A lone tyrosine supplied the only aromatic ring in this site on the FAD-binding FR-type domain of zebrafish NADH-cytochrome b5 reductase 2. The rest was a mixture of aliphatic side chains, small loop residues and a strand rich in glutamate. The binder was an antibody Fv.

Target sequence: SVKYPLPLIEKEEINHDTKRFRFGLPSSSHVLGLPIGQHIYLSAKVNGSLVVRAYTPVSSDQDQGYVDLVVKVYYKNTHPSYPDGGKMSQYLDNMKIGDTIDFRGPNGLLVYN

Starting Fv: VH: QVQLQESGPGLVKPSETLSLTCTVSGFSVSRADWHWVRQAPGKGLEWLGVIHKDGSTDYNTPFTSRLTISVDTSKNQFSLKLSSVTAADTAVYYCAREKNAYFDHWGQGTLVTVSS VL: EIVLTQSPDFQSVTPKEKVTITCRASQSIILQLHWYQQKPDQSPKLLIKHAYLLASGIPSRFSGSGSGTDFTLTINSLEAEDAATYYCQQSTETSTTFGQGTKLEIK

In silico complex, binder last:
């Protein structure tokens, strides 16, 4: 399947450990095109190892030009079952505005209208 | 509702230090990056510098030797000091909040005139 | 250092016309270009964020486009209250740059 490097354009705190991450699509006329009941996958290298994680966006195809994820950030040393925290959620939290991350999904992801 | 208001003297003598304060209400000064921007009469916007959430600062190159930006969390304020001013420093000074690399809130601006 | 160059510097315009203002970045800034409107004796006001996303409360006659180095602000049917100076802006982690401004006056 095709990878789409999309830029982080907004990061918004919802509460103390949960944030909305907004990624820009290639234009204002693009929508994500994700079928109901399916996920996108994010991939990034964390400490030299590939990390891949599935997410269901909170935005829809009515939200042209962007896609939103709401993510709970699992910080290190805050949960006994995850002493090192969540690799992808911490990676997302450390992204700067303008940094890209690879999106992957089913065939036909990113639809031009 | 987030509001920003600049305050300080409107007249400063040449060679002295221009000192301004931005009072922030409706939002904690410790939770954002804060900027100073000025505009000389009839001219465009000129970025001066930023104080980041972590207390570090970055200044526009022409001002690095003269500019200090600081924060006072107990008063929910941040401040600008510009030393050794000349008539070229006459401008309207704005404070602004950065959100996602753009400025979503601006103060009303305060005119500072540098004159004998 | 990233330089933003706007065009034109000044434009005299008639109400209801379509108006186009451009901003060129000296190197790619992907989508990180923002537009502001400044009316006389007022603070700048955010119009468009991230090249094409309308800021809250901004009328739909304003739109933005572009990516990389070439960006455009469009006013699709100019109204008299749109007489103002328009600025493009970008920020890195350590610096912020504004374009030199484009002044629109009503003819």
């Amino acid at each position: 399947s095709v990878k789409y490097p999309l830029p982080l354009i907004e990061k918004e705190e919802i509460n103390h450990d949960t944030k909305r991450f907004r990624f820009g699509l290639p234009s204002s006329s693009h929508v994500l095109g994700l079928p109901i009941g399916q996920h996108i996958y994010l991939s990034a290298k964390v400490n030299g190892s590939l990390v891949v994680r599935a997410y269901t966006p909170v935005s829809s195809d009515q939200d042209q030009g962007y896609v939103d994820l709401v993510v709970k950030v699992y910080y290190k040393n805050t949960h006994p079952s995850y002493p090192d925290g969540g690799k992808m959620s911490q990676y997302l939290d450390n992204m700067k505005i303008g940094d890209t991350i690879d999106f992957r999904g089913p065939n036909g992801l990113l639809v031009y209208n | 509702q987030v509001q920003l208001q600049e305050s300080g003297p409107g007249l400063v003598k040449p060679s002295e230090t221009l000192s301004l304060t931005c009072t922030v209400s409706g939002f904690s000064v410790s939770r954002a990056d804060w900027h100073w921007v000025r505009q000389a009469p009839g001219k465009g916007l000129e970025w001066l510098g930023v104080i980041h959430k972590d207390g570090s600062t970055d200044y526009n190159t022409p001002f690095t030797s003269r500019l200090t930006i600081s924060v006072d969390t107990s008063k929910n304020q941040f401040s600008l000091k510009l030393s050794s001013v000349t008539a070229a420093d006459t401008a309207v000074y704005y404070c602004a909040r950065e959100k996602n690399a753009y400025f979503d809130h601006w103060g009303q601006g305060t005119l500072v005139t540098v004159s004998s | 250092e990233i330089v933003l160059t706007q065009s034109p510097d000044f434009q005299s315009v008639t109400p209801k016309e379509k108006v186009t203002i451009t901003c060129r970045a000296s190197q790619s800034i992907i989508l990180q270009l923002h537009w502001y409107q400044q009316k006389p004796d007022q603070s700048p006001k955010l119009l468009i964020k991230h090249a094409y996303l309308l800021a809250s409360g901004i009328p739909s006659r304003f739109s933005g486009s572009g990516s990389g180095t070439d960006f455009t602000l469009t006013i699709n049917s100019l109204e008299a209250e749109d007489a103002a100076t328009y600025y493009c802006q970008q920020s890195t982690e350590t610096s912020t740059t504004f374009g030199q401004g484009t002044k629109l006056e009503i003819k």

All structures and binding outcomes here were computed, not measured. Numbering is sequential along each chain, and residues marked VH or VL belong to the binder. A script chose the substitutions, and each mutant was built on and compared with the current lead, initially the starting Fv.

## Mutant 1: VH 99

VH Lys99Ile had a strongly negative predicted effect. In the current lead, this CDR-H3 lysine formed a salt bridge with target Glu12; with isoleucine, the Fv could not be placed reliably. A short, branched hydrocarbon offers nothing to a carboxylate, so the charge pair was probably an important anchor. The lysine stayed.

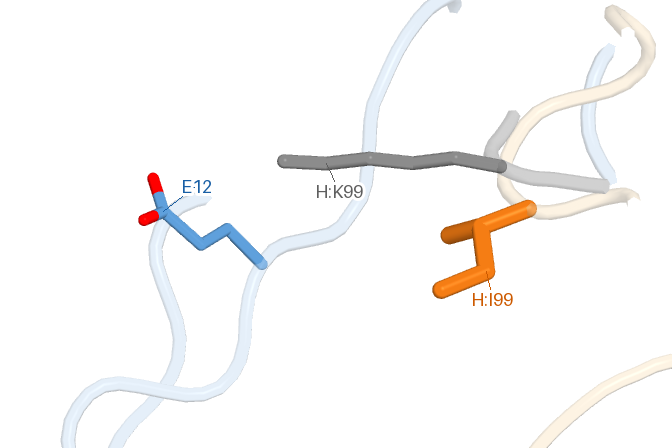
VH Lys99Ile beside target Glu12, with the old side chain in gray, the new one in orange and the target in blue. These views use one predicted model apiece and draw its polar contacts as dashes; the description keeps to bonds found in a majority of the models.

## Mutant 2: VL 31, 52 and 53

For VL Leu31Phe + VL Tyr52Phe + VL Leu53Met, the predicted effect was negative, and the set was dropped. VL Phe31 extended its packing from target Gly24 through Ser27, and VL Met53 settled against target Ile9 and Tyr66, which leucine had only grazed. However, VL Phe52 lost the tyrosine's hydrogen bonds to the target backbone at Leu25 and Gly65, along with its packing on Ser27, and VL Gln32 came away from target Gly98. The losses may have outweighed the gains, though no single substitution could be blamed.

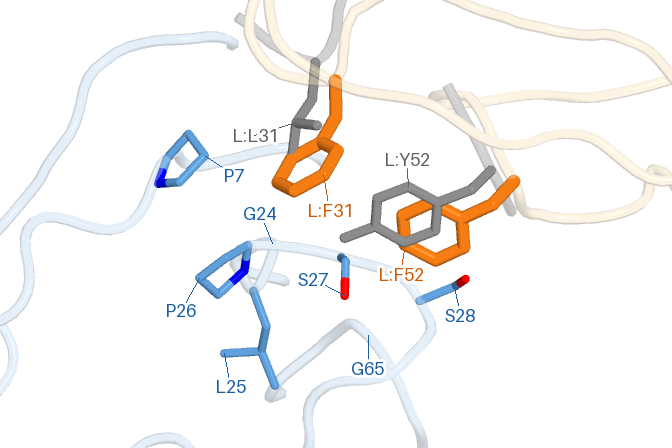
VL Tyr52Phe and VL Leu31Phe with target Pro7, Gly24 to Ser28 and Gly65.

## Mutant 3: VH 99 and 102, VL 52

The predicted effect of VH Lys99Asn + VH Tyr102Lys + VL Tyr52Leu was sharply negative. The original residues had provided, respectively, the salt bridge to target Glu12, a hydrogen bond to target Glu10 and the bonds to the target's loop backbone. No convincing complex emerged, and the current lead stood. Losing VH Lys99 might have been enough, judging from mutant 1.

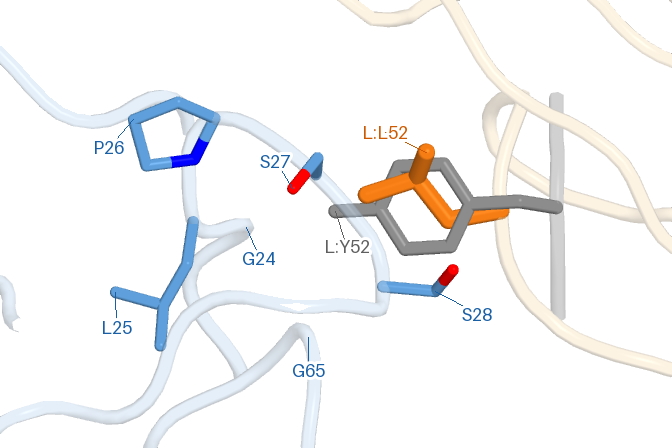
VL Tyr52Leu against target Gly24 to Ser28 and Gly65.

## Mutant 4: VL 30

VL Ile30Thr was essentially neutral in the prediction and was not adopted. The CDR-L1 isoleucine had rested on target Pro7, whereas the smaller, more polar threonine found no lasting partner. That hydrophobic contact apparently contributed little.

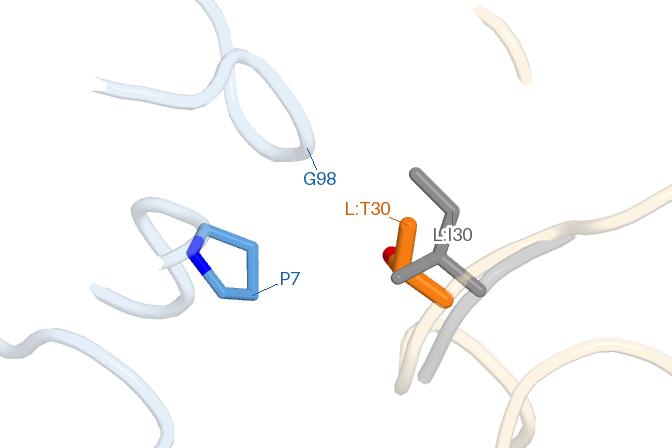
VL Ile30Thr near target Pro7 and Gly98.

## Mutant 5: VH 100

VH Asn100Met produced a large negative predicted effect and was discarded. The CDR-H3 asparagine had lain against target Glu10 and hydrogen-bonded to the backbone of target Lys11; with methionine, the binding mode became uncertain. A compact amide can satisfy exposed backbone on a strand, a role the longer, nonpolar side chain presumably could not fill.

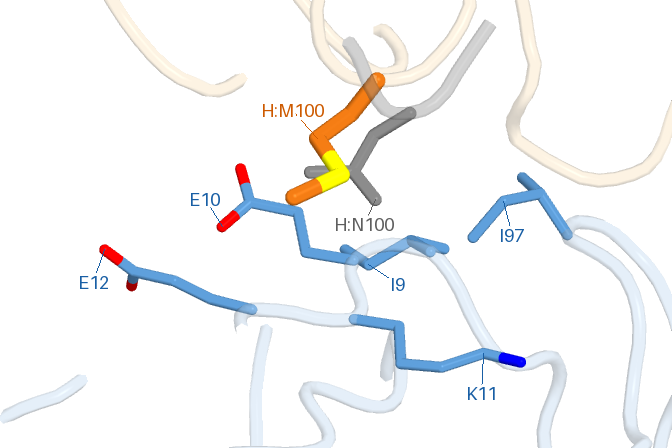
VH Asn100Met with target Ile9 to Glu12 and Ile97.

## Mutant 6: VL 53

With VL Leu53Phe, the predicted effect was positive, and this mutant became the current lead. The CDR-L2 leucine had merely brushed target Ile9, Gln64 and Tyr66, while phenylalanine packed against Ile9, Gly65 and Tyr66. The broad ring probably covered a hydrophobic patch that leucine filled poorly. Elsewhere, VH Ala101 gained contact with target Ile97, and VL Lys49 no longer sat near the like charge of target Arg22, which may also have helped.

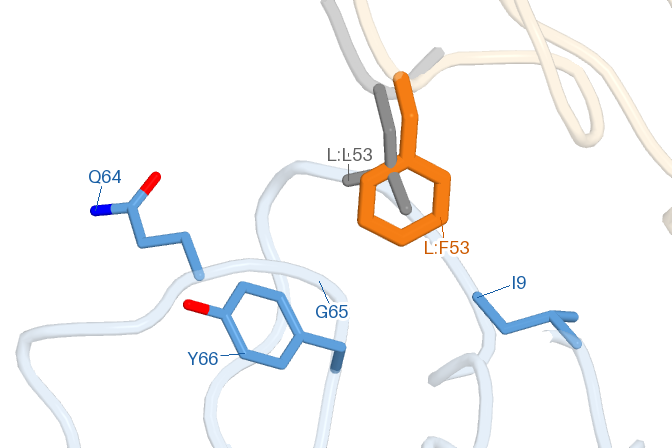
VL Leu53Phe among target Ile9, Gln64, Gly65 and Tyr66.

## Mutant 7: VH 31

VH Arg31His made no appreciable difference to predicted binding, so arginine was retained. Its salt bridge from CDR-H1 to target Glu13 disappeared, and histidine established nothing stable in its place. Charge pairs along this strand seemed unequal in value, this one being far more dispensable than that with target Glu12.

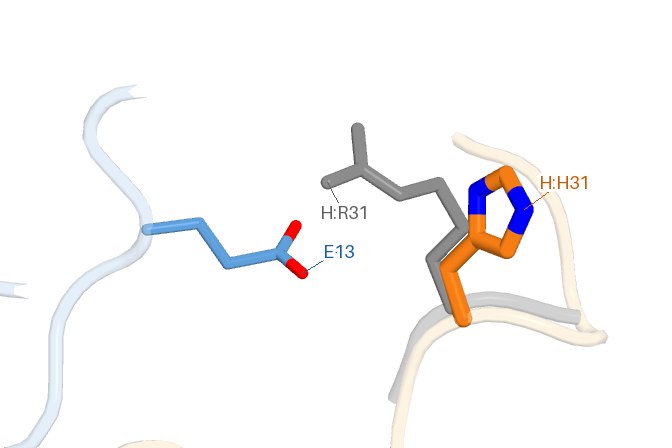
VH Arg31His beside target Glu13.

## Mutant 8: VL 53

A negative predicted effect followed VL Phe53Gln, and phenylalanine stayed. Where the ring had lain against target Ile9, Gly65 and Tyr66, glutamine only skimmed those residues, along with target Glu10 and Arg22. A flexible amide had the reach but probably lacked the nonpolar surface for this patch.

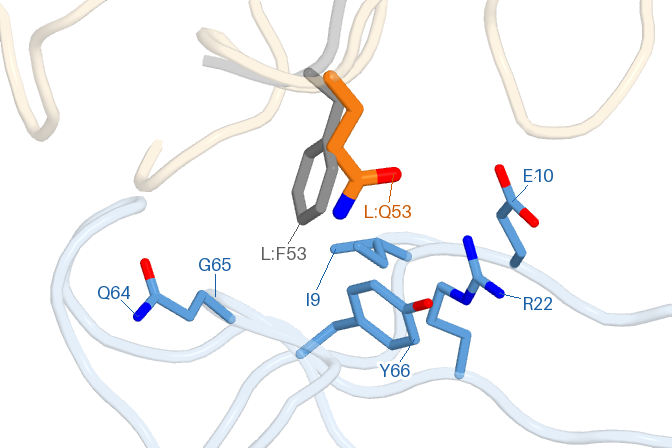
VL Phe53Gln with target Ile9, Glu10, Arg22 and Gln64 to Tyr66.

## Mutant 9: VL 53

VL Phe53Ala was strongly negative in its predicted effect and was set aside. Cutting back to a methyl group removed the ring that had covered target Ile9, Gly65 and Tyr66, and the Fv had no well-defined placement. Taken with leucine and glutamine, this suggested that both size and hydrophobicity mattered here.

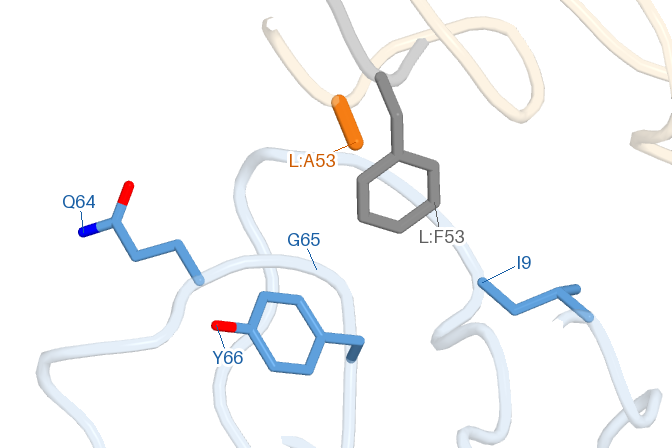
VL Phe53Ala facing target Ile9 and Gln64 to Tyr66.

## Mutant 10: VH 31 and 100, VL 30

Together, VH Arg31Glu + VH Asn100Val + VL Ile30Tyr had a heavily negative predicted effect, and none was kept. The set put an acid where arginine had paired with target Glu13, removed the amide at the target Lys11 backbone and enlarged the side chain by target Pro7. The complex was too uncertain to interpret. Loss of VH Asn100 was a plausible cause, given mutant 5, but charge repulsion could have contributed.

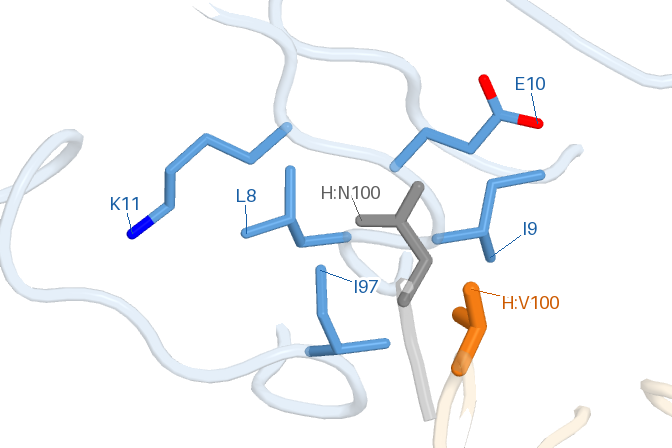
VH Asn100Val with target Leu8 to Lys11 and Ile97.

## Mutant 11: VH 101, VL 32 and 49

The predicted effect of VH Ala101Ile + VL Gln32Leu + VL Lys49Asn was negative by a wide margin, leaving the current lead unchanged. VH Ile101 still met target Ile97, and VL Leu31 gained packing on target Ile9, but VL Leu32 only grazed target Gly98, where glutamine had packed. In the framework, VL Asn49 gave up the lysine's salt bridge to target Glu10. That loss, or crowding from the larger VH residue, could have been responsible; this mutant did not separate them.

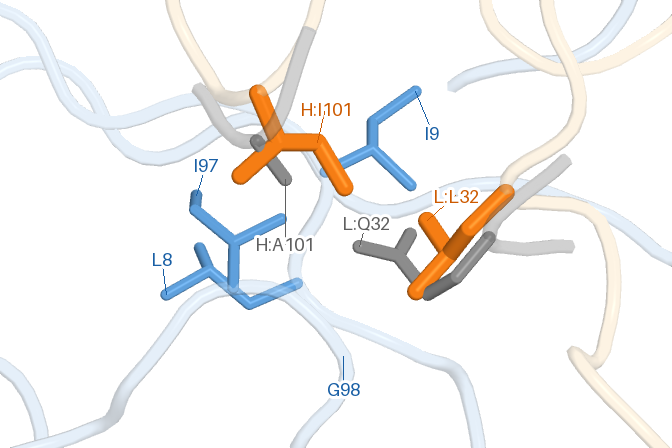
VL Gln32Leu and VH Ala101Ile with target Leu8, Ile9, Ile97 and Gly98.

## Mutant 12: VH 102

VH Tyr102Gly carried a large negative predicted effect and was rejected. In the current lead, the tyrosine made only glancing contact with target Glu10, yet glycine left no dependable binding mode. Direct contacts did not explain this. Possibly a substantial side chain here supported CDR-H3, and glycine made the loop too flexible.

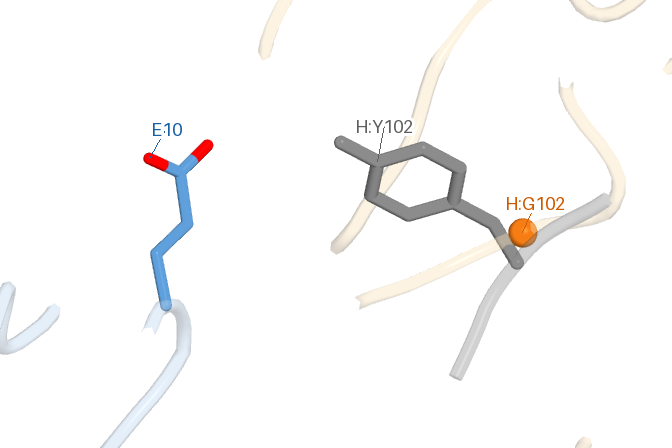
VH Tyr102Gly, laid onto the current lead's pose, near target Glu10.

## Mutant 13: VH 100 and 102, VL 53

For VH Asn100Asp + VH Tyr102Thr + VL Phe53Val, the predicted effect was severely negative, and the current lead held. No trustworthy complex was obtained. Aspartate brought negative charge to a position beside target Glu10, threonine shrank the side chain at VH 102, and valine replaced the ring on target Ile9, Gly65 and Tyr66. Each position had already proved sensitive alone, so any could have contributed.

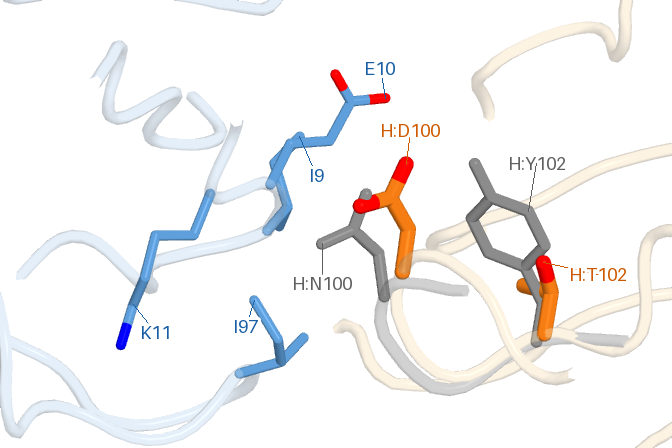
VH Asn100Asp and VH Tyr102Thr, superimposed on the current lead's pose, with target Ile9 to Lys11 and Ile97.

## Mutant 14: VL 30, 52 and 93

VL Ile30Leu + VL Tyr52Trp + VL Glu93Pro had a positive predicted effect, and all three entered the current lead. VL Trp52 kept the packing on target Ser27, Ser28 and Gly65 without the tyrosine's backbone hydrogen bonds, so those were apparently not essential. VL Leu30 touched target Pro7 only lightly, while VL Leu31 gained target Ile9. In CDR-L3, proline preserved the contact with target Lys96 and removed a negative charge near target Asp99. Reduced repulsion and a broader ring were both plausible benefits, but neither was isolated.

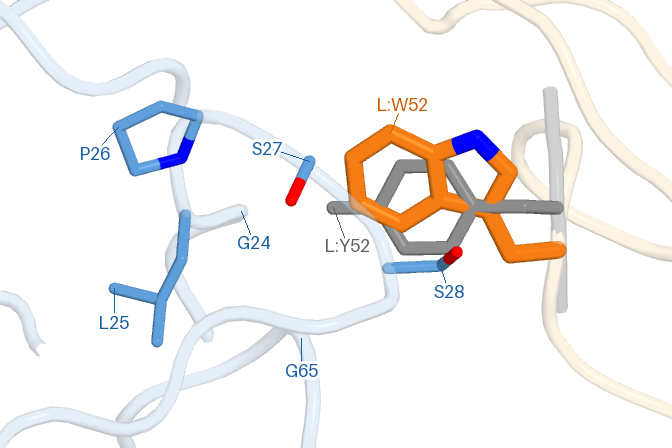
VL Tyr52Trp against target Gly24 to Ser28 and Gly65.

## Mutant 15: VL 32

On its own, VL Gln32Leu gave a positive predicted effect and was carried forward. Both side chains lay against target Gly98, so the contacts offered no explanation, although leucine may have been easier to bury than an amide. Its presence in mutant 11 suggested that the trouble there came from the accompanying substitutions or the different background.

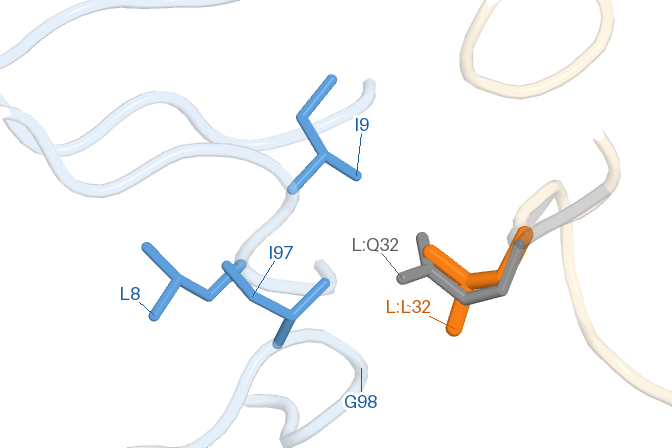
VL Gln32Leu with target Leu8, Ile9, Ile97 and Gly98.

## Mutant 16: VL 50

The predicted effect of VL His50Tyr was negative, so histidine remained. This CDR-L2 residue had both packed against target Ile9 and hydrogen-bonded to its backbone. Tyrosine kept the packing and extended it to target Glu10, but bonded to Glu10 instead. Meanwhile, target Ile9 gained contact with VL Leu32 and lost it with VL Phe53. The new interactions probably failed to repay the lost backbone bond and the disturbed phenylalanine.

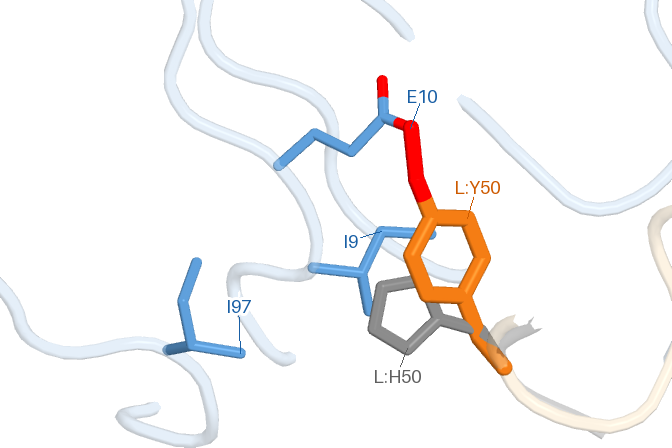
VL His50Tyr with target Ile9, Glu10 and Ile97.

## Mutant 17: VH 102, VL 30 and 93

VH Tyr102Leu + VL Leu30Gln + VL Pro93Leu left predicted binding about level and was not taken up. VL Leu30 had packed on target Pro7 in the current lead; glutamine instead hydrogen-bonded to the target Gly98 backbone. VL Leu93 stayed against target Lys96, VL Leu32 shifted from target Gly98 to Ile97, and VL His50 added packing on target Glu10. VH Leu102 made no persistent contact yet was tolerated in this combination, consistent with a structural role for bulk there.

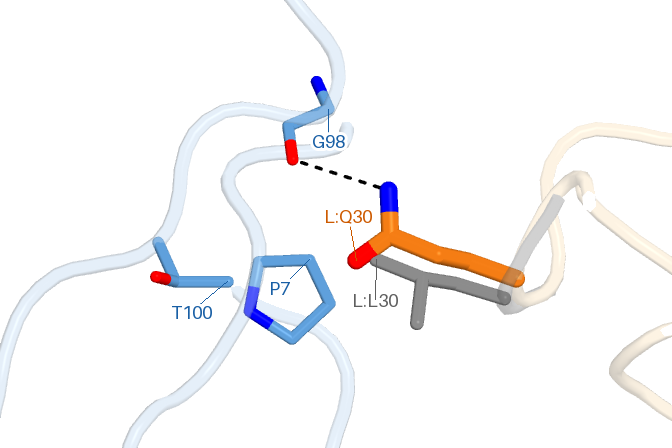
VL Leu30Gln near target Pro7, Gly98 and Thr100.

## The resulting Fv

The best design overall was mutant 15, carrying VL Ile30Leu + VL Gln32Leu + VL Tyr52Trp + VL Leu53Phe + VL Glu93Pro with VH unchanged. Its predicted binding was far better than that of the starting Fv, and its interface was modelled with confidence.

Final Fv: VH: QVQLQESGPGLVKPSETLSLTCTVSGFSVSRADWHWVRQAPGKGLEWLGVIHKDGSTDYNTPFTSRLTISVDTSKNQFSLKLSSVTAADTAVYYCAREKNAYFDHWGQGTLVTVSS VL: EIVLTQSPDFQSVTPKEKVTITCRASQSILLLLHWYQQKPDQSPKLLIKHAWFLASGIPSRFSGSGSGTDFTLTINSLEAEDAATYYCQQSTPTSTTFGQGTKLEIK

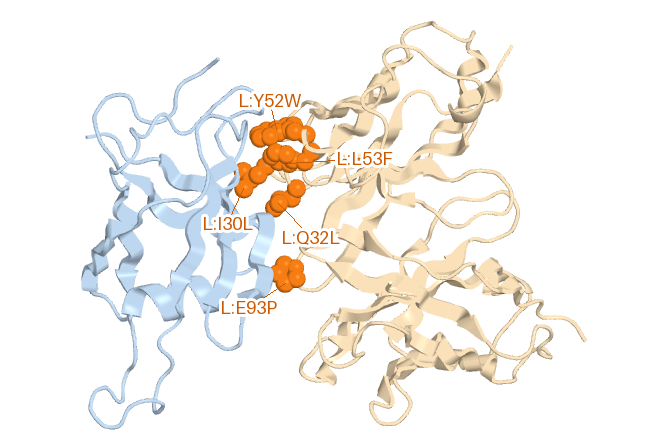
The whole final complex, with the target in pale blue, the binder in pale orange and the side chains that differ from the start as orange spheres.

## What the predictions favored

Along the target's acidic strand, the predictions favored precise polar partners: VH Lys99 for Glu12, VH Asn100 for the Lys11 backbone and VL His50 for the Ile9 backbone. VL Lys49 opposite target Glu10 probably belonged with them, although it was never changed alone.

Beside these, they favored nonpolar surface, most clearly phenylalanine at VL 53 over target Ile9, Gly65 and Tyr66, and leucine at VL 32 against target Gly98. Tryptophan at VL 52 and an uncharged residue at VL 93 were supported only in combination. VH 31 and VL 30 could each lose their contact at little predicted cost.

The changes to avoid, on this computed evidence, were hydrophobic replacements at VH 99 or VH 100, a small or polar residue at VL 53, tyrosine at VL 50, and glycine at VH 102, where a sizeable side chain seemed necessary even though it scarcely reached the target.